The target is a DUF7344 domain-containing protein from Haladaptatus, and the sequence studied here may represent one domain of it.

Target sequence: MHEDRHPIGDRGTTRGQITLLYKLLADHQRRALLQYLRNTEAPMPISALVTALTQRDEHVSPDEPTNTEIAVHHIHLPKLADAGVIEYDQSAQQATYSASPQVDALLEEMLVTVSTGEQKSSLQE

Starting binder, a helical minibinder of 69 residues: VPEIDRVFQLMAEAAQDIEKQRRLIKYVKRLIRRLERIKHKTRQDREDLKAAKAMLRVAKEMYREMKNQ

Predicted structure:
Amino acid sequence: MHEDRHPIGDRGTTRGQITLLYKLLADHQRRALLQYLRNTEAPMPISALVTALTQRDEHVSPDEPTNTEIAVHHIHLPKLADAGVIEYDQSAQQATYSASPQVDALLEEMLVTVSTGEQKSSLQE
Amino acid sequence: VPEIDRVFQLMAEAAQDIEKQRRLIKYVKRLIRRLERIKHKTRQDREDLKAAKAMLRVAKEMYREMKNQ
């Protein structure tokens, strides 16, 4: 590290990113959205994201699809976009994963458990 | 899976609370110890262990920064 260092910049960025990730990852629907978008390399229609969340949830009620759609549009996608981990195109009704390499590396490690349905052996044996 | 979801819930609660951050670290350390003791790990168990170790690293860094406040 031979860079000419100014006294500001590096320390605040790391702490800010960790705090941001804590808040983004607090909601299980937001974790699922991130995993779905990370696994796709193209813009995704918001309707497809809502459908994926509704089908993933084991506790489906008659009102659940409507509540999920409201949360995706008004809470989850805005929070993800404000954090810079997605691009949310309201006119096209699409979202695209766009996290920085540093944030993406952390998300990859932290979100690995969302991707499969395989049961843990410690529960069975 | 349920333990990893619990970690994310505890992370959200701990974002502004150093004592909750300490409890999070203790919880994640116990989870890692339990996962390491599994004799015949499935792929999911190995992925959970990797995720828990990443979460511990992040939680310790956050705790250090909160203490320097």

The site is largely helical and draws on two stretches of the target, from Thr14 to Arg31 and from Leu106 to Lys120. It combines nonpolar and aromatic side chains, including Ile18, Tyr22, Leu25 and Met110, with charged ones such as Arg15, Arg31 and Glu109. Val112, Thr113 and Lys120 lie in loops.

All structures and binding effects described here are computed, and none is measured. Each design is compared with the baseline, the best sequence up to that point. The first baseline is the starting binder, which the model cannot place on the target with confidence.

## Design 1: Asp5→Phe

Asp5→Phe, in the binder's first helix, is predicted to diminish binding. The edit trades a small acidic side chain for an aromatic ring, but neither sequence docks reliably, so contacts cannot explain the loss.

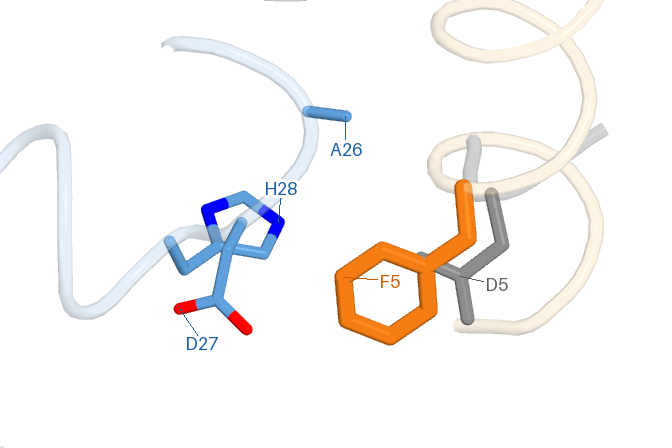
Asp5→Phe near target Ala26, Asp27 and His28, with the old binder laid onto the new pose; the old side chain is gray, the new one orange and target residues blue. Throughout, dashed lines are the polar contacts of just the one model drawn; the description keeps to bonds found in a majority of the models.

## Design 2: Val58→Trp

Val58→Trp, in the third helix, leaves the score about where it was. The large indole ring rests against target Met110, whereas the baseline has no dependable placement. This nonpolar contact brings no clear advantage, and Val58 stays.

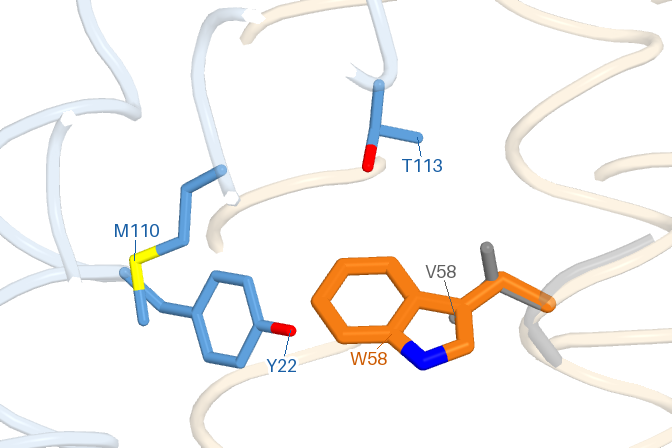
Val58→Trp with target Tyr22, Met110 and Thr113, the old binder superposed on the new pose.

## Design 3: Phe8→Gln

With Phe8→Gln in the first helix, the design is less likely to bind, by the model. Its position on the target is uncertain both before and after. Replacing a ring with a polar amide may remove useful nonpolar surface, although this is an inference from chemistry alone.

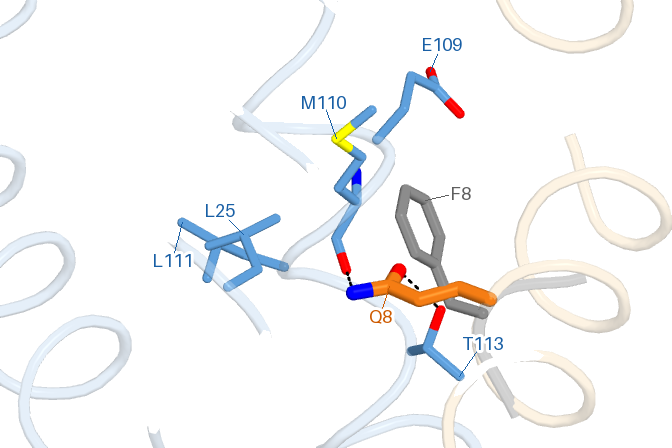
Phe8→Gln with target Leu25, Met110 and Thr113, the old binder superposed on the new pose.

## Design 4: Ala59→Trp

The third-helix edit Ala59→Trp is inferior by the score. Tryptophan may be too bulky for a space that holds only a methyl group, but neither version yields a complex trustworthy enough to test that idea.

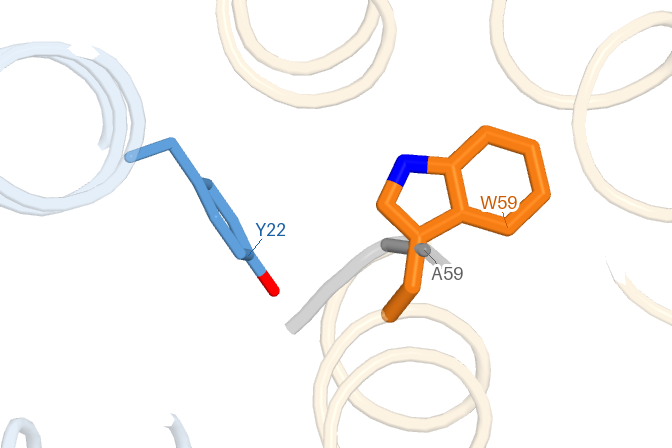
Ala59→Trp, shown with target Tyr22.

## Design 5: Phe8→Asp

Phe8→Asp is predicted to diminish binding, and the binder's placement remains unresolved. Aspartate, like glutamine, puts a smaller polar group in place of the ring, which suggests that this first-helix position benefits from aromatic or nonpolar bulk.

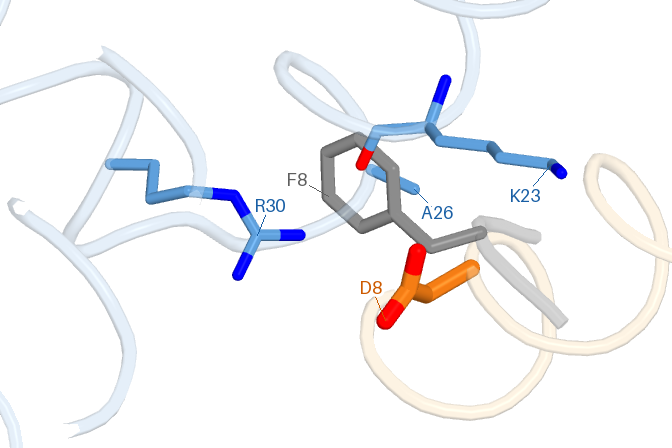
Phe8→Asp with target Lys23, Ala26 and Arg30, the old binder overlaid on the new pose.

## Design 6: Ala51→Lys

Ala51→Lys, in the third helix, makes binding less likely according to the model. A long, positively charged side chain may be harder to accommodate than alanine. With no reliable docking for either sequence, the cause stays open.

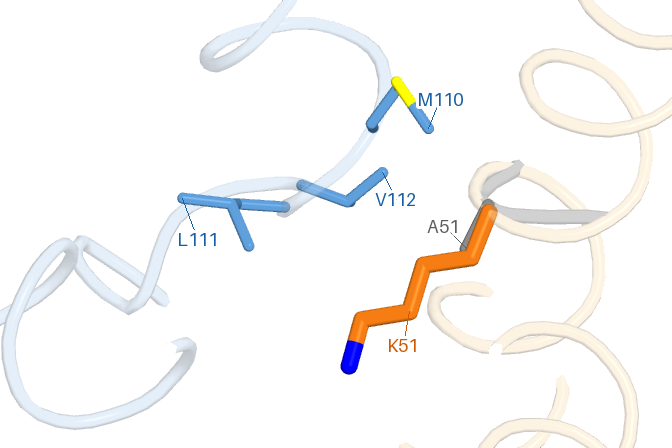
Ala51→Lys with target Met110, Leu111 and Val112, the old binder overlaid on the new pose.

## Design 7: Leu24→Glu

Leu24→Glu, in the second helix, scores as inferior, and the starting binder remains the baseline. Neither has a well-defined interface to compare. A charge in place of leucine could disturb packing between the binder's own helices, but that is conjecture.

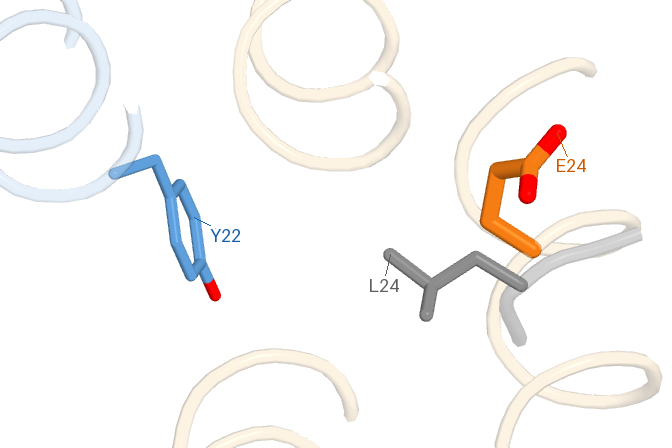
Leu24→Glu, shown with target Tyr22.

## Design 8: Glu47→Leu

Glu47→Leu, in the third helix, is predicted to boost binding greatly. The previously unplaced binder now adopts a defined pose, with Leu47 lying against Thr113 in a target loop. Leucine can meet threonine's methyl group without the cost of drawing a charge out of water, and it also favors helix formation, so either property may contribute. The edit is carried into the new baseline.

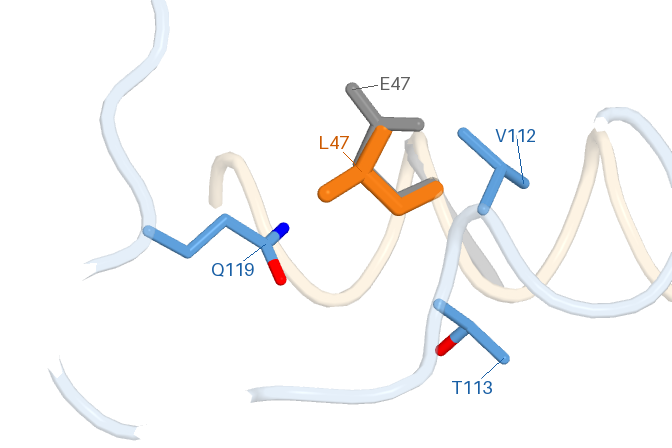
Glu47→Leu with target Val112, Thr113 and Gln119, the old binder superposed on the new pose.

## Design 9: Phe8→Tyr

Phe8→Tyr leaves predicted binding essentially unchanged. In the baseline, Phe8 nestles against target Leu25, Arg31 and Met110. Tyrosine keeps the packing with Leu25 and Arg31 and forms a hydrogen bond to the Met110 backbone.

Elsewhere, binder Gln21 gains contact with target Tyr22 as binder Val58 loses it, and binder Glu61 reaches target Thr14 and Ile18. Set beside the glutamine and aspartate results, the even outcome suggests that the ring is what matters at position 8. The baseline keeps phenylalanine.

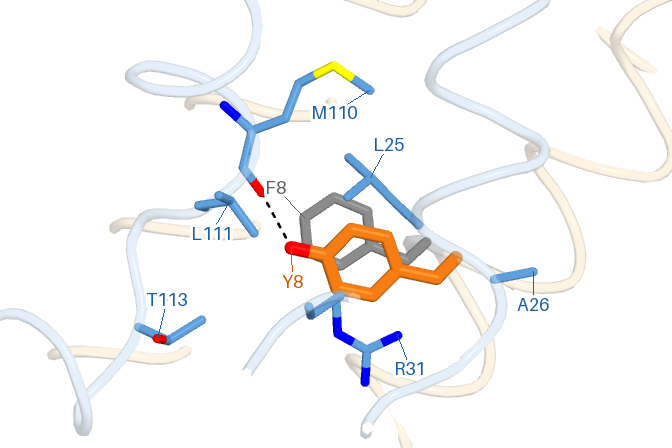
Phe8→Tyr among target Leu25, Arg31, Met110 and neighboring residues.

## Design 10: Glu61→Arg

Glu61→Arg, a charge reversal in the third helix, is superior by the score. The baseline glutamate has no persistent contact with the target, while arginine lies along target Thr14 and Ile18. Binder Gln21 also gains contact with target Tyr22, binder Glu65 meets target Thr14, and binder Val58 exchanges target Tyr22 for Glu109.

Arginine's long side chain plausibly suits this uncharged patch, though the gain may be shared with the surrounding adjustments. Arg61 joins Leu47 in the baseline.

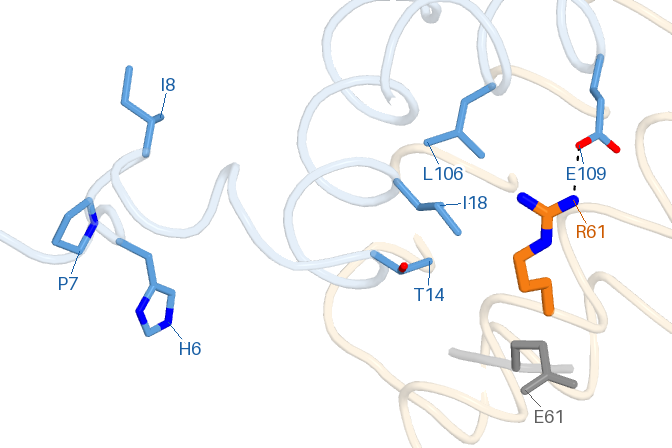
Glu61→Arg with target residues including Thr14, Ile18, Leu106 and Glu109.

## Design 11: Phe8→Asp

Applied to the baseline carrying Leu47 and Arg61, Phe8→Asp is predicted to diminish binding sharply. Phenylalanine sits against target Leu25 and Arg31, but with aspartate the model loses confidence in the whole pose. An acid could in principle pair with Arg31, yet that possibility apparently cannot replace the ring's packing.

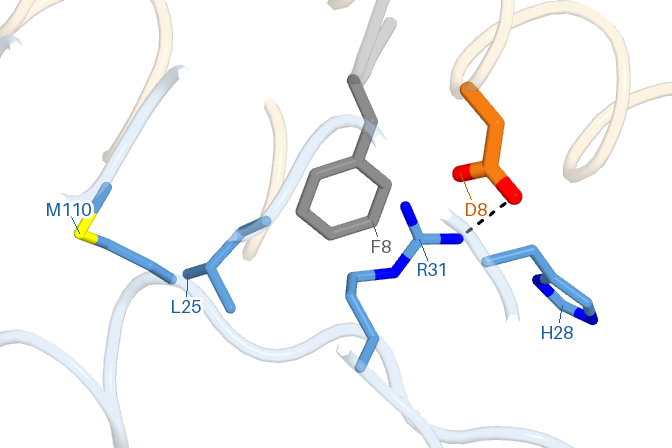
Phe8→Asp with target Leu25, His28, Arg31 and Met110.

## Design 12: Met11→Tyr

Met11→Tyr, in the first helix, makes the design far less likely to bind, by the model. Methionine contacts target Tyr22 and Met110, spanning both stretches of the site, and the tyrosine variant no longer docks convincingly. A flexible, unbranched side chain probably fits here in a way that a rigid ring with a polar tip cannot.

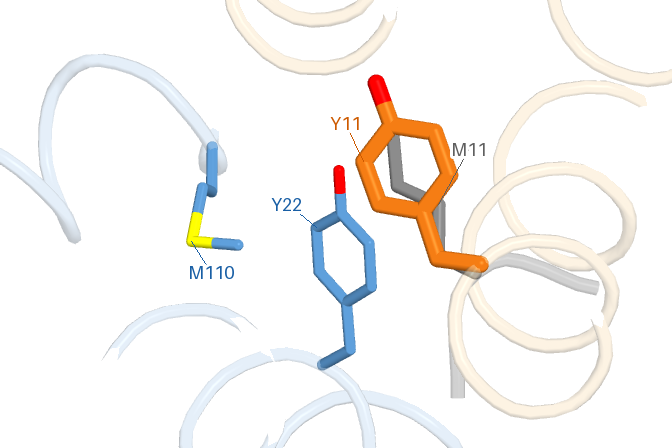
Met11→Tyr beside target Tyr22 and Met110.

## Design 13: Gln69→Ile

Gln69→Ile, in the loop at the binder's C-terminus, is on a par with the baseline by the score. Glutamine touches target Arg15 and hydrogen-bonds to it, whereas isoleucine makes no lasting target contact. The lost bond seems to be worth little, perhaps because a chain end is mobile and water competes for it. The edit is not retained.

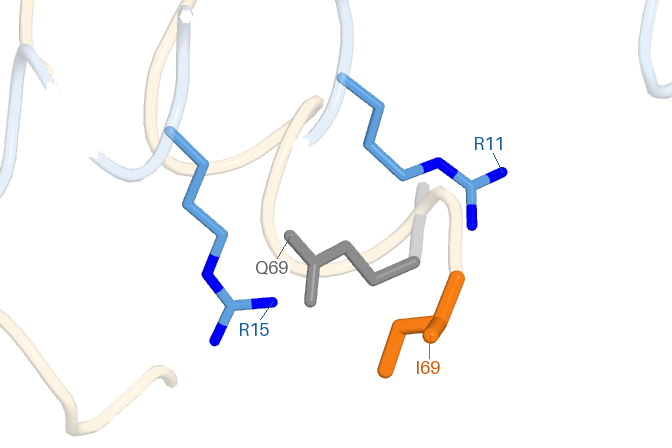
Gln69→Ile with target Arg11 and Arg15.

## Design 14: Asp5→Leu

Asp5→Leu, in the first helix, is far inferior by the score. The baseline aspartate forms a salt bridge with target Arg31. Leucine is similar in size but cannot pair with a charge, and the binder's placement becomes uncertain. Since phenylalanine also fares worse here, the negative charge is probably the useful feature.

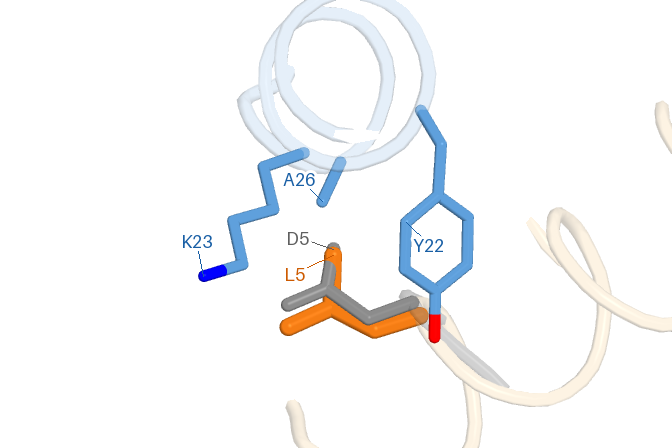
Asp5→Leu with target Tyr22, Lys23 and Ala26, the old binder overlaid on the new pose.

## Design 15: Arg43→Lys

Arg43→Lys, in the third helix, has no appreciable effect on predicted binding. Neither side chain engages the target consistently, and both carry a positive charge, so there is presumably little for the interface to respond to. Arg43 remains.

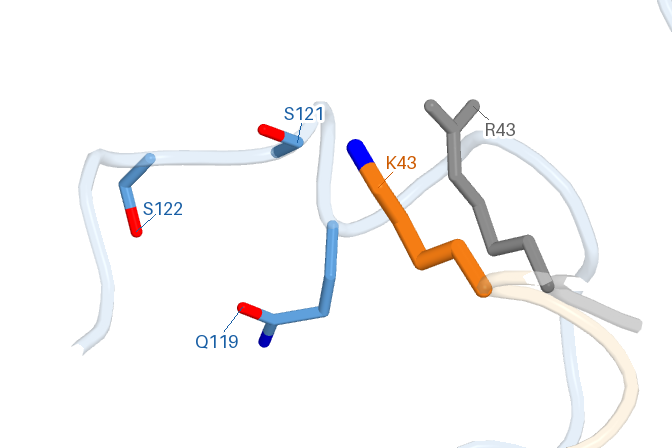
Arg43→Lys with target Gln119, Ser121 and Ser122.

## Design 16: Met55→Leu

Met55→Leu, in the third helix, makes the design far more likely to bind, by the model. Methionine only grazes target Met110, while leucine settles against it. Both are nonpolar, so shape is the likelier explanation: branched leucine may fill the space better and has less flexibility to lose on binding. Leu55 enters the baseline alongside Leu47 and Arg61.

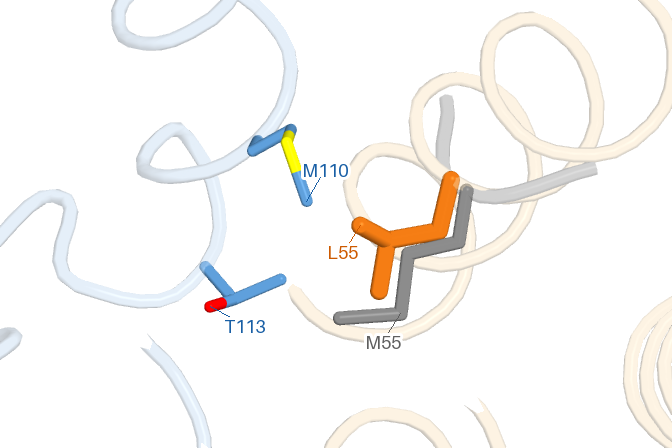
Met55→Leu beside target Met110 and Thr113.

## Design 17: Ala12→Leu

Ala12→Leu, in the first helix, scores about level with the baseline. Alanine just brushes target Tyr22 and Ala26, and leucine makes fuller contact with Lys23 and Ala26. The added packing may be too exposed to solvent to pay off, and the edit is not carried forward.

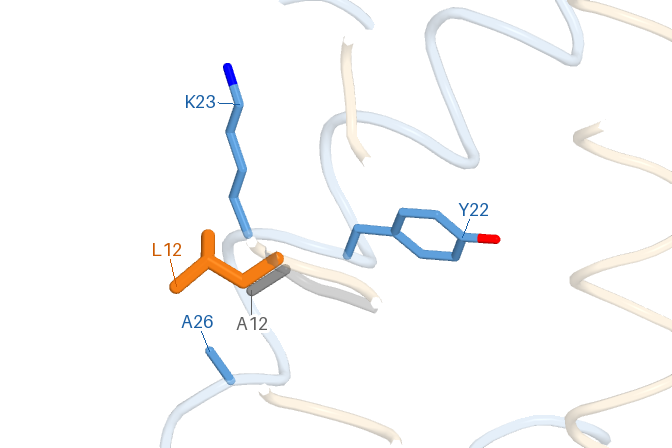
Ala12→Leu with target Tyr22, Lys23 and Ala26.

## What the target wants from a binder

The best design overall is Design 16, which carries Glu47→Leu + Met55→Leu + Glu61→Arg. It is far superior to the starting binder by the score, and its interface is predicted with confidence.

Its sequence: VPEIDRVFQLMAEAAQDIEKQRRLIKYVKRLIRRLERIKHKTRQDRLDLKAAKALLRVAKRMYREMKNQ

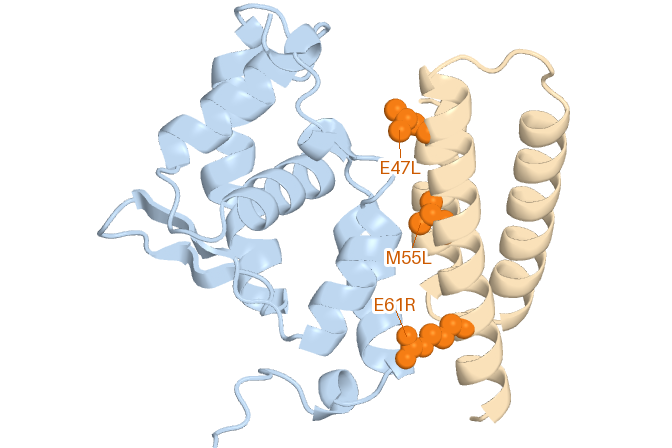
The whole final complex, with the target pale blue, the binder pale orange and the side chains from Glu47→Leu + Met55→Leu + Glu61→Arg as orange spheres.

The modelled interface rests mainly on the binder's first and third helices. On the first, the predictions favor an acid at position 5 to pair with target Arg31, and an aromatic ring at position 8, either phenylalanine or tyrosine, against target Leu25 and Arg31. At position 11 they prefer flexible methionine to tyrosine against target Tyr22 and Met110. Binder Ala15 and, from the second helix, Gln21 also contact Tyr22, though neither is varied here.

On the third helix, the predictions favor leucine at position 55 against target Met110, and arginine at position 61 along target Thr14 and Ile18. They also strongly prefer leucine to glutamate at position 47, although its contact with target Thr113 does not persist in the best design, so its benefit may be partly indirect. Binder Arg57 forms a salt bridge with target Glu109, and binder Met62 lies across target Arg15, Ile18, Thr19 and Tyr22, but their individual contributions are untested.

The predictions disfavor nonpolar replacements for binder Asp5 and small polar replacements for Phe8. In the starting binder they also disfavor glutamate at position 24, lysine at 51 and tryptophan at 59. Extra bulk at positions 12 and 58 brings no clear gain, and the edits tried at 43 and 69 make little difference. Overall, the model favors nonpolar side chains of suitable shape around target Tyr22, Leu25 and Met110, with a negative charge kept opposite Arg31.